User: What surface does this nanobody cover on its target, a Brassica reverse transcriptase zinc-binding domain-containing protein?

Target: MWGLQVQQSCCLCDQALEDRDHLFLRCEVSEHLWTLILRRLGYGRFFFHTWLAFVTWMGDRDSVTPLTLRRLASQATIYTIWTERNSRLHNNVSSSPAALFKKLDRQLKDIILARSNRKAFKGLMQRWLATE

Starting binder: DVQLQESGGGLVQAGGSLRLSCAASGSTDSIFSMGWWRQAPGKEREFVARISIGGLIDLADSVKGRFTISIDSAENTLALQMNRLKPEDTAVYYCFAYADDRYWGQGTQVTVSS

Modelled complex:
């Protein structure tokens, strides 16, 4: 195939062409949201900017955050970024990273509460709130 | 409220070097990334480089290998080292800072003569 696939500029930051790594992991809007999320998970900085690095971190155990909470927060973050991208493209409605974080925080709290009787979810609310 | 003050622009021959600086003041603790955009006459503003609080560096393809971006967090000073300059690098260079909003400097002219 010799024709170039024309990619659109990232509607969140307007700094680069959209691809998966940029949209979710390198875009300044997405980095801002991830920084807020990672601080709530107990990390000092945002540190994965390729899909491989993200998947590796999401699957590894560490002493910082429980695996269940890490995966839950990660899935919510990816979904939030995707939904915001679609809102800007299709509805011409945008939210700030702070507003996106507020929505994500509510969603995680709701999920954790709904599953609080499960062993994997015990203590996750306290852990999520510990850095508030 | 972030205030940005640029310096270091000027006239240079093709193949030469310039170093741009941008000092940030005000609510600098809220900054998540800083960088540079440029605007050549008759063209739209285009992205050049950014560096984030997490250490991510992005460079436009047109400047990779020639430009280096760095930040001195102790002085809240952003730098753009521009090497092997070409006439097509001629533009007004704008510093930006990203927090909840984007803040812009007033721009500094870079002119590369052939």
């Amino acid at each position: 195939m010799w024709g170039l696939q024309v990619q659109q500029s990232c509607c969140l930051c307007d700094q680069a062409l959209e691809d998966r790594d940029h949209l979710f992991l390198r875009c300044e809007v997405s980095e801002h949201l991830w920084t807020l999320i990672l601080r709530r998970l107990g990390y000092g900085r945002f540190f994965f900017h390729t899909w491989l690095a993200f998947v590796t971190w999401m699957g590894d155990r560490d002493s910082v955050t429980p695996l269940t909470l890490r995966r839950l927060a990660s899935q919510a973050t990816i979904y939030t970024i995707w939904t915001e991208r679609n809102s800007r493209l299709h509805n011409n409605v945008s939210s700030s990273p702070a507003a996106l974080f507020k929505k994500l925080d509510r969603q995680l709290k709701d999920i954790i509460l709904a599953r609080s009787n499960r062993k994997a979810f015990k203590g996750l609310m306290q852990r999520w709130l510990a850095t508030e | 409220d972030v205030q940005l003050q640029e310096s270091g622009g000027g006239l240079v021959q093709a193949g030469g070097s310039l170093r741009l600086s941008c000092a940030a003041s005000g609510s600098t603790d809220s900054i998540f990334s800083m960088g540079w955009w440029r605007q050549a006459p008759g063209k739209e503003r285009e992205f050049v480089a950014r560096i984030s609080i997490g250490g991510l560096i992005d460079l436009a393809d047109s400047v990779k290998g020639r430009f280096t971006i760095s930040i001195d967090s102790a002085e809240n000073t952003l730098a753009l080292q521009m090497n092997r300059l070409k006439p097509e690098d001629t533009a007004v260079y704008y510093c930006f800072a990203y927090a909840d909003d984007r803040y812009w400097g007033q721009g500094t002219q870079v002119t590369v003569s052939s």

Advisor: It covers a helical patch bearing the target's R26, E28, E31, H32 and T35, flanked by loops around Q15 and H49. Numbering is sequential along each chain. Every structure and binding outcome here is computed, not measured.

User: Would I regret ordering a binder with I to V at position 53 and L to A at 56?

Advisor: Probably; predicted binding gets worse. In CDR2, I53 only grazes target R39, while L56 rests against target R26 and H49. The variant has no reliable pose, but trimming both side chains may leave a gap.

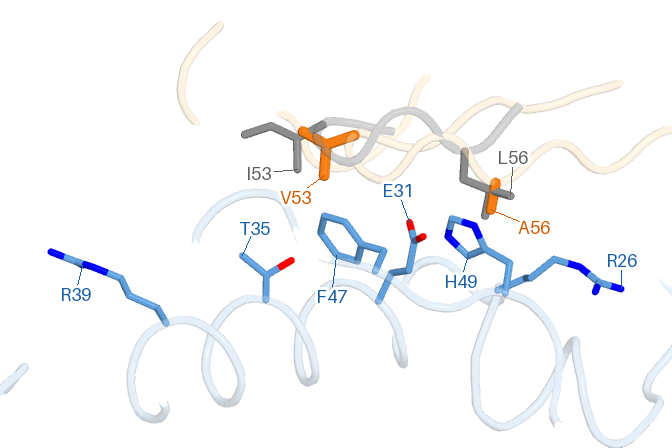
I to V at 53 and L to A at 56 near target R26, R39 and H49, with old side chains gray, new ones orange and target residues blue. Throughout, dashed lines are the polar contacts of just the one model drawn; only those that persist from model to model count as bonds in the text.

User: Do F to E at position 32 and G to D at 54 leave binding unchanged?

Advisor: No, predicted binding drops sharply, with no dependable pose. F32 in CDR1 lies against target H32 and T35, and G54 in CDR2 skims target R45 and F46. Adding acids near the target's E28 and E31 could cause repulsion.

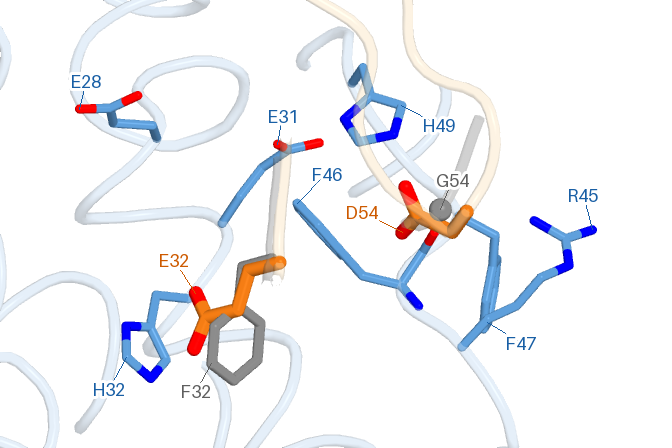
F to E at 32 and G to D at 54, overlaid on the earlier pose near target E31, H32 and F46.

User: Keep, cut or indifferent: F to N at position 32 with R to T at 102?

Advisor: Cut; modelled binding is far worse, and the placement is uncertain. Besides the F32 ring, this removes CDR3's R102, which forms a salt bridge with target E28 and hydrogen-bonds to the target's C13 backbone. Either loss could matter.

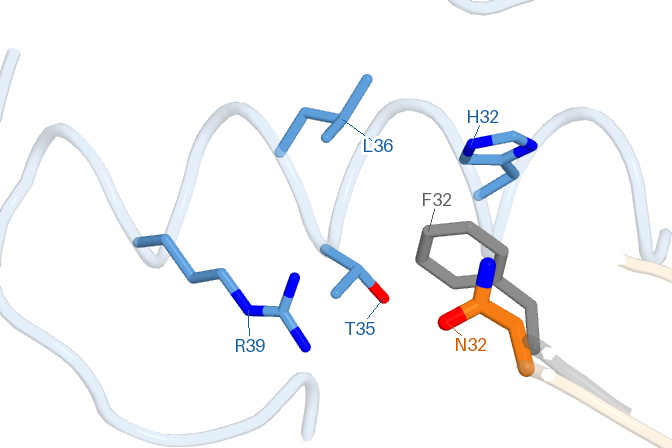
F to N at 32, overlaid on the earlier pose near target H32 and T35.

User: Suppose G to N at position 54 and Y to L at 98 are introduced. What happens?

Advisor: Binding is predicted to improve, making this the current lead. Where glycine hardly touched, N54 hydrogen-bonds to target E31, T35 and the F46 backbone. In CDR3, L98 keeps tyrosine's packing on target E28 but loses its packing and hydrogen bond with H32. The new amide plausibly outweighs that loss, though the substitutions come together.

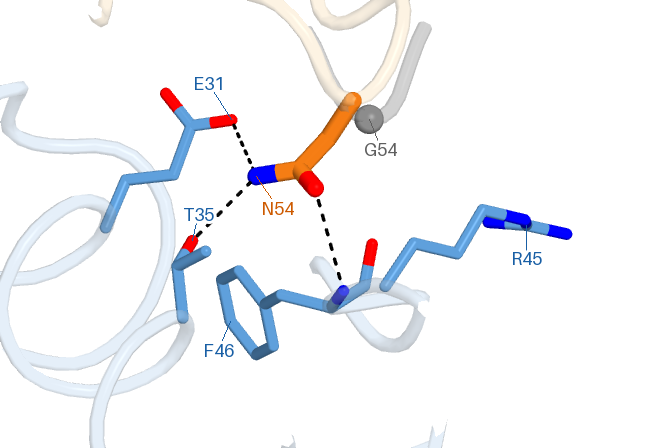
G to N at 54 beside target E31, T35 and F46.

User: Is the variant with S to G at position 52 and D to S at 58 worse than the current lead?

Advisor: Yes, far worse by prediction, with no trustworthy pose. These CDR2 substitutions remove the hydroxyl that bonds to target E31 and the acid that pairs with target R26. Their effects cannot be separated.

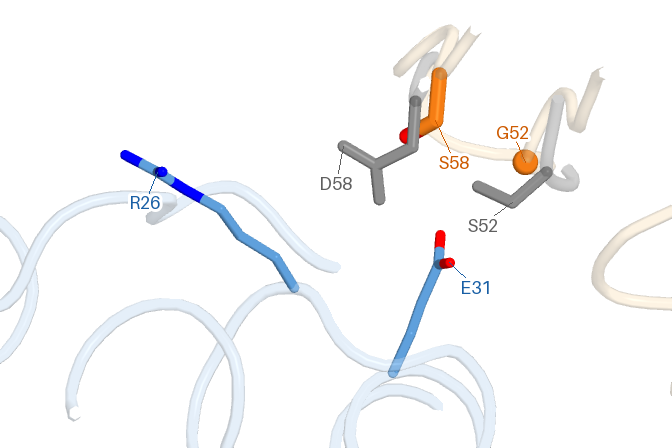
S to G at 52 and D to S at 58 near target R26 and E31.

User: What happens to affinity with D to Y at position 58 and A to V at 99?

Advisor: Predicted affinity rises, and both substitutions enter the current lead. Y58 packs against target R26 in place of the salt bridge; an aromatic ring can suit arginine's long, flat-ended side chain. CDR3 position 99 only brushes target H32 either way. Binder L56 also shifts from target R26 to F46, and binder D100 gains a hydrogen bond to target S96, so the cause is uncertain.

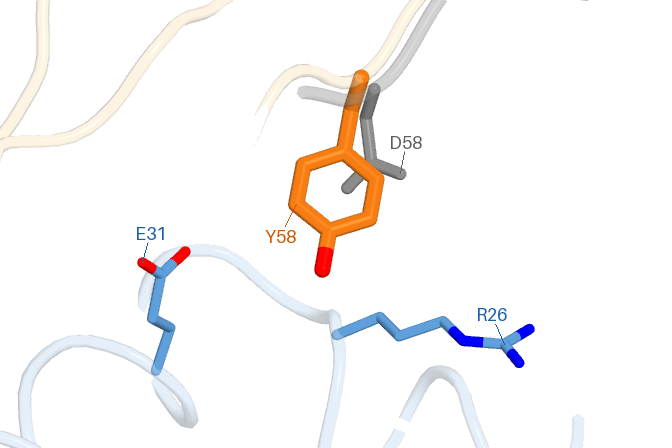
D to Y at 58 with target R26 and E31.

User: Would I regret S to R at position 52 with L to K at 98?

Advisor: Probably; computed binding is much worse, and no convincing pose emerges. S52 bonds to target E31 and L98 leans on target E28. Positive charges look attractive beside those acids, but these long side chains may not fit.

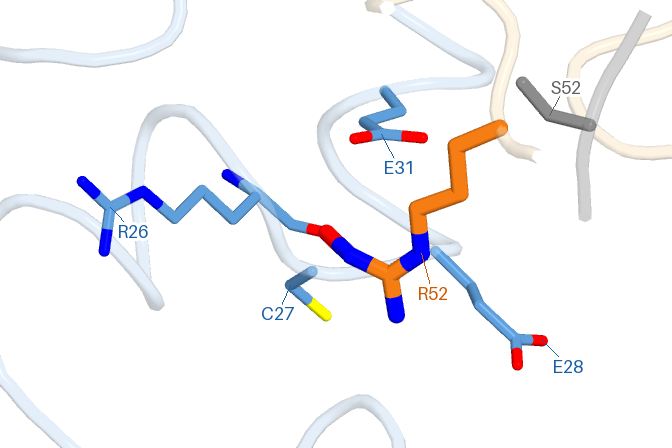
S to R at 52 near target E28 and E31.

User: Do L to Y at position 98 and V to A at 99 leave binding unchanged?

Advisor: No, predicted binding goes up, and the current lead takes both reversions, keeping N54 and Y58. Leucine touched only target E28; Y98 also reaches V29, H32 and P97 and hydrogen-bonds to H32. A99 remains marginal. The ring's broader fit likely offsets the hydrogen bonds that binder N54 and D100 lose.

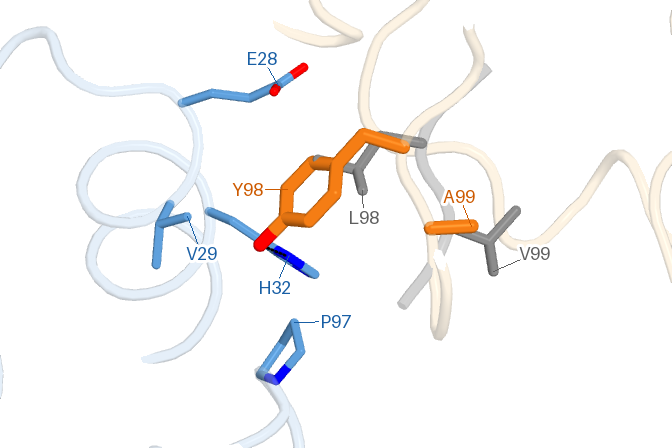
L to Y at 98 and V to A at 99 near target E28, V29, H32 and P97.

User: Give me a call on Y to D at position 58 with Y to S at 98.

Advisor: Cut; predicted binding worsens. D58 regains the salt bridge to target R26, and S98 hydrogen-bonds to target E28, but the packing on target V29, H32 and P97 disappears. These polar contacts seem a poor trade for the rings.

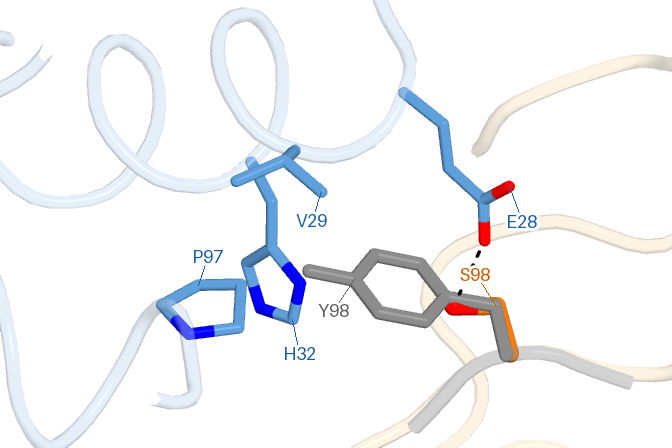
Y to S at 98 near target E28, V29, H32 and P97.

User: Suppose we make F to N at position 32 and R to Y at 50?

Advisor: Binding is expected to weaken greatly, and the pose is unresolved. R50 in CDR2 forms a salt bridge with target E31 and hydrogen-bonds to target Q15 and the R26 backbone. Tyrosine cannot supply that charge, although losing F32 could also be responsible.

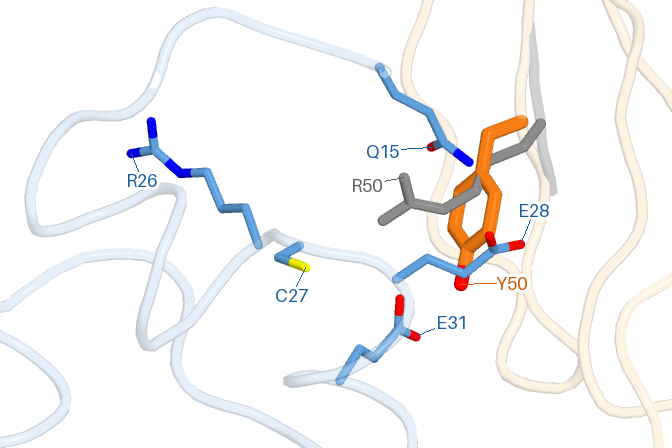
R to Y at 50, overlaid on the earlier pose near target Q15, R26 and E31.

User: Is L to Y at position 56 with Y to H at 58 worse than the current lead?

Advisor: No, they are comparable in the predictions, so the current lead stays. Y56 keeps leucine's contacts with target E31 and H49 but exchanges F46 for R26, while H58 moves from target R26 to Q15. The packing appears to be redistributed without net gain.

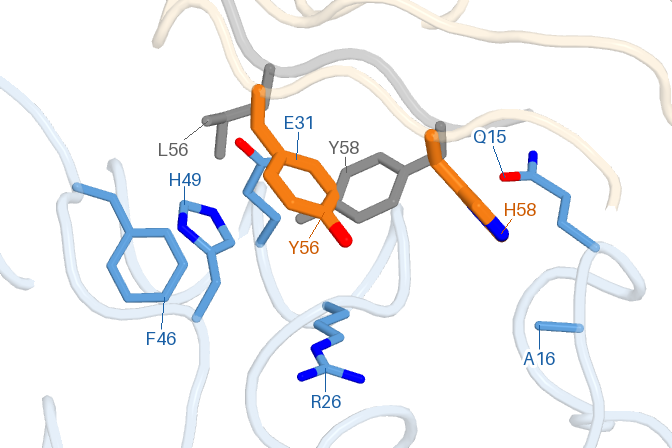
L to Y at 56 and Y to H at 58 near target Q15, R26, E31 and H49.

User: How does affinity respond to L to K at position 56 and Y to K at 98?

Advisor: Predicted affinity falls steeply, without a credible pose. L56 sits against target E31, F46 and H49, and Y98 spans target E28, V29, H32 and P97. Lysines may pack poorly there despite the nearby acids.

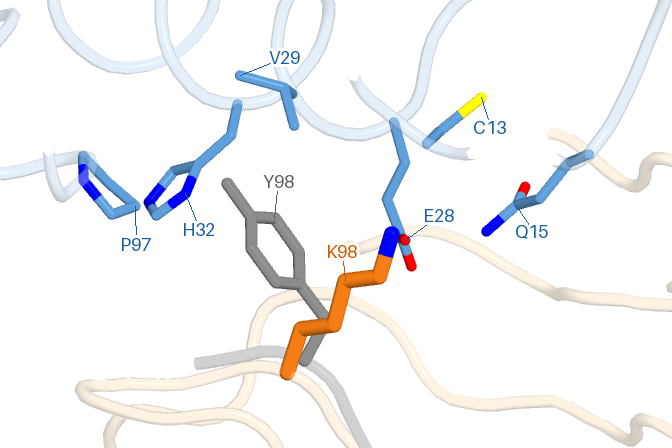
Y to K at 98, overlaid on the earlier pose near target E28, H32 and P97.

User: Would I regret S to Y at position 52 with N to Q at 54?

Advisor: Probably; modelled binding is far weaker, and the binder cannot be placed reliably. S52 and N54 both hydrogen-bond to target E31, and N54 also to T35. Larger side chains may crowd this spot or overshoot those partners.

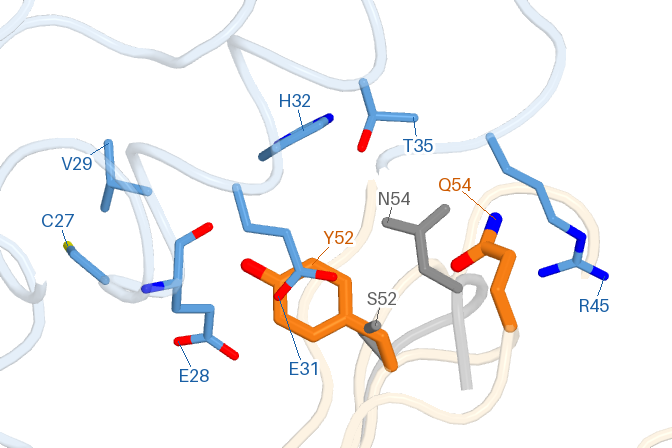
S to Y at 52 and N to Q at 54, overlaid on the earlier pose near target E31 and T35.

User: Do N to H at position 54 and L to H at 56 leave binding unchanged?

Advisor: No, predicted binding goes down a long way. H54 keeps the hydrogen bond to target T35 but loses the one to E31. H56 retains leucine's packing and bonds to target E31 and H49, and both histidines bond to the target's F46 backbone. Binder Y98 slips off target P97, but the contacts don't explain so large a drop.

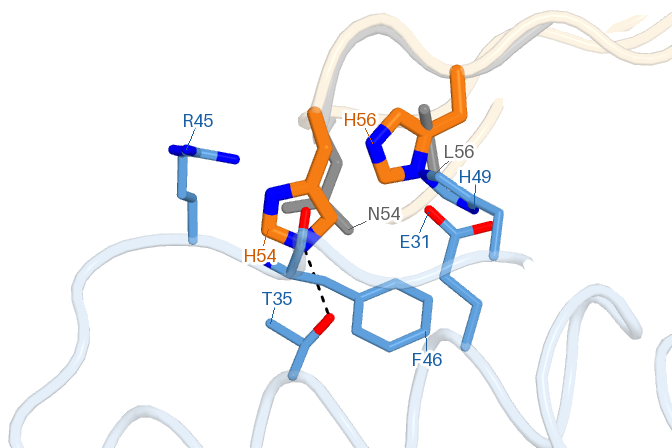
N to H at 54 and L to H at 56 near target E31, T35, F46 and H49.

User: Keep or cut F to L at position 32 with Y to E at 98?

Advisor: Cut; predicted binding is far worse, with no settled pose. Both rings that lie against target H32 are gone, and E98 would probably put an acid beside target E28.

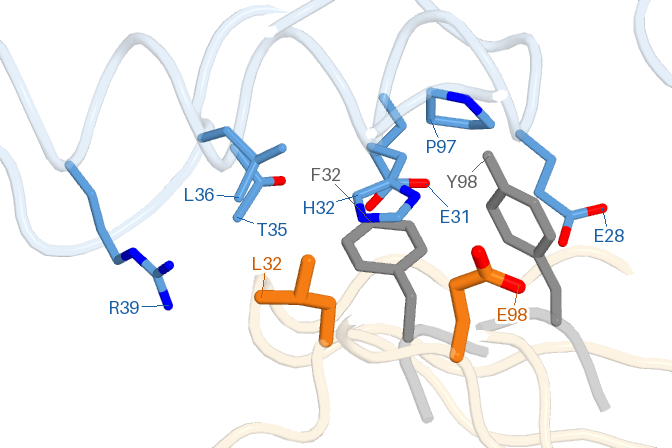
F to L at 32 and Y to E at 98, overlaid on the earlier pose near target E28, H32 and P97.

User: Which design comes out best, and what does this target want?

Advisor: The best carries G to N at position 54 and D to Y at 58. It is predicted to bind far better than the start, with a confidently modelled interface.

Final binder: DVQLQESGGGLVQAGGSLRLSCAASGSTDSIFSMGWWRQAPGKEREFVARISINGLIYLADSVKGRFTISIDSAENTLALQMNRLKPEDTAVYYCFAYADDRYWGQGTQVTVSS

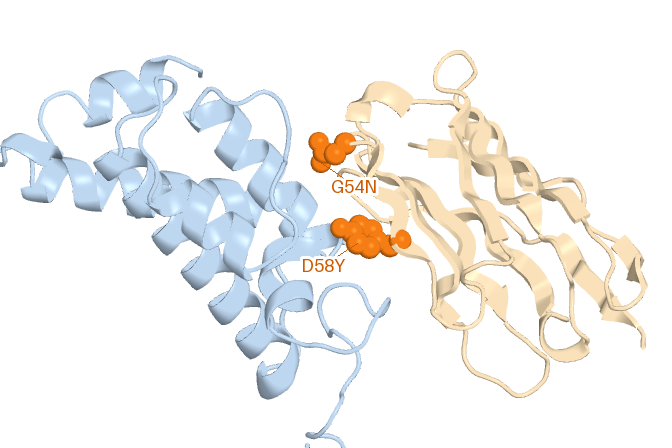
The final complex, target pale blue and binder pale orange, with side chains that differ from the start as orange spheres.

The predictions favor aromatic binder residues F32 and Y98 against target H32, and compact polar S52 and N54 bonding to target E31. Binder R50 and R102 supply positive charge for target E31 and E28, respectively. Leucine at 56 and tyrosine at 58 pack along the target's F46, H49 and R26, with tyrosine at 56 plus histidine at 58 doing about as well. Framework W37 and F47, never varied, cover target Q15.

The predictions argue against losing F32, enlarging position 52, putting glutamine or histidine at 54, or charging positions 56 and 98. Because the substitutions come in pairs, these preferences for individual positions remain inferences.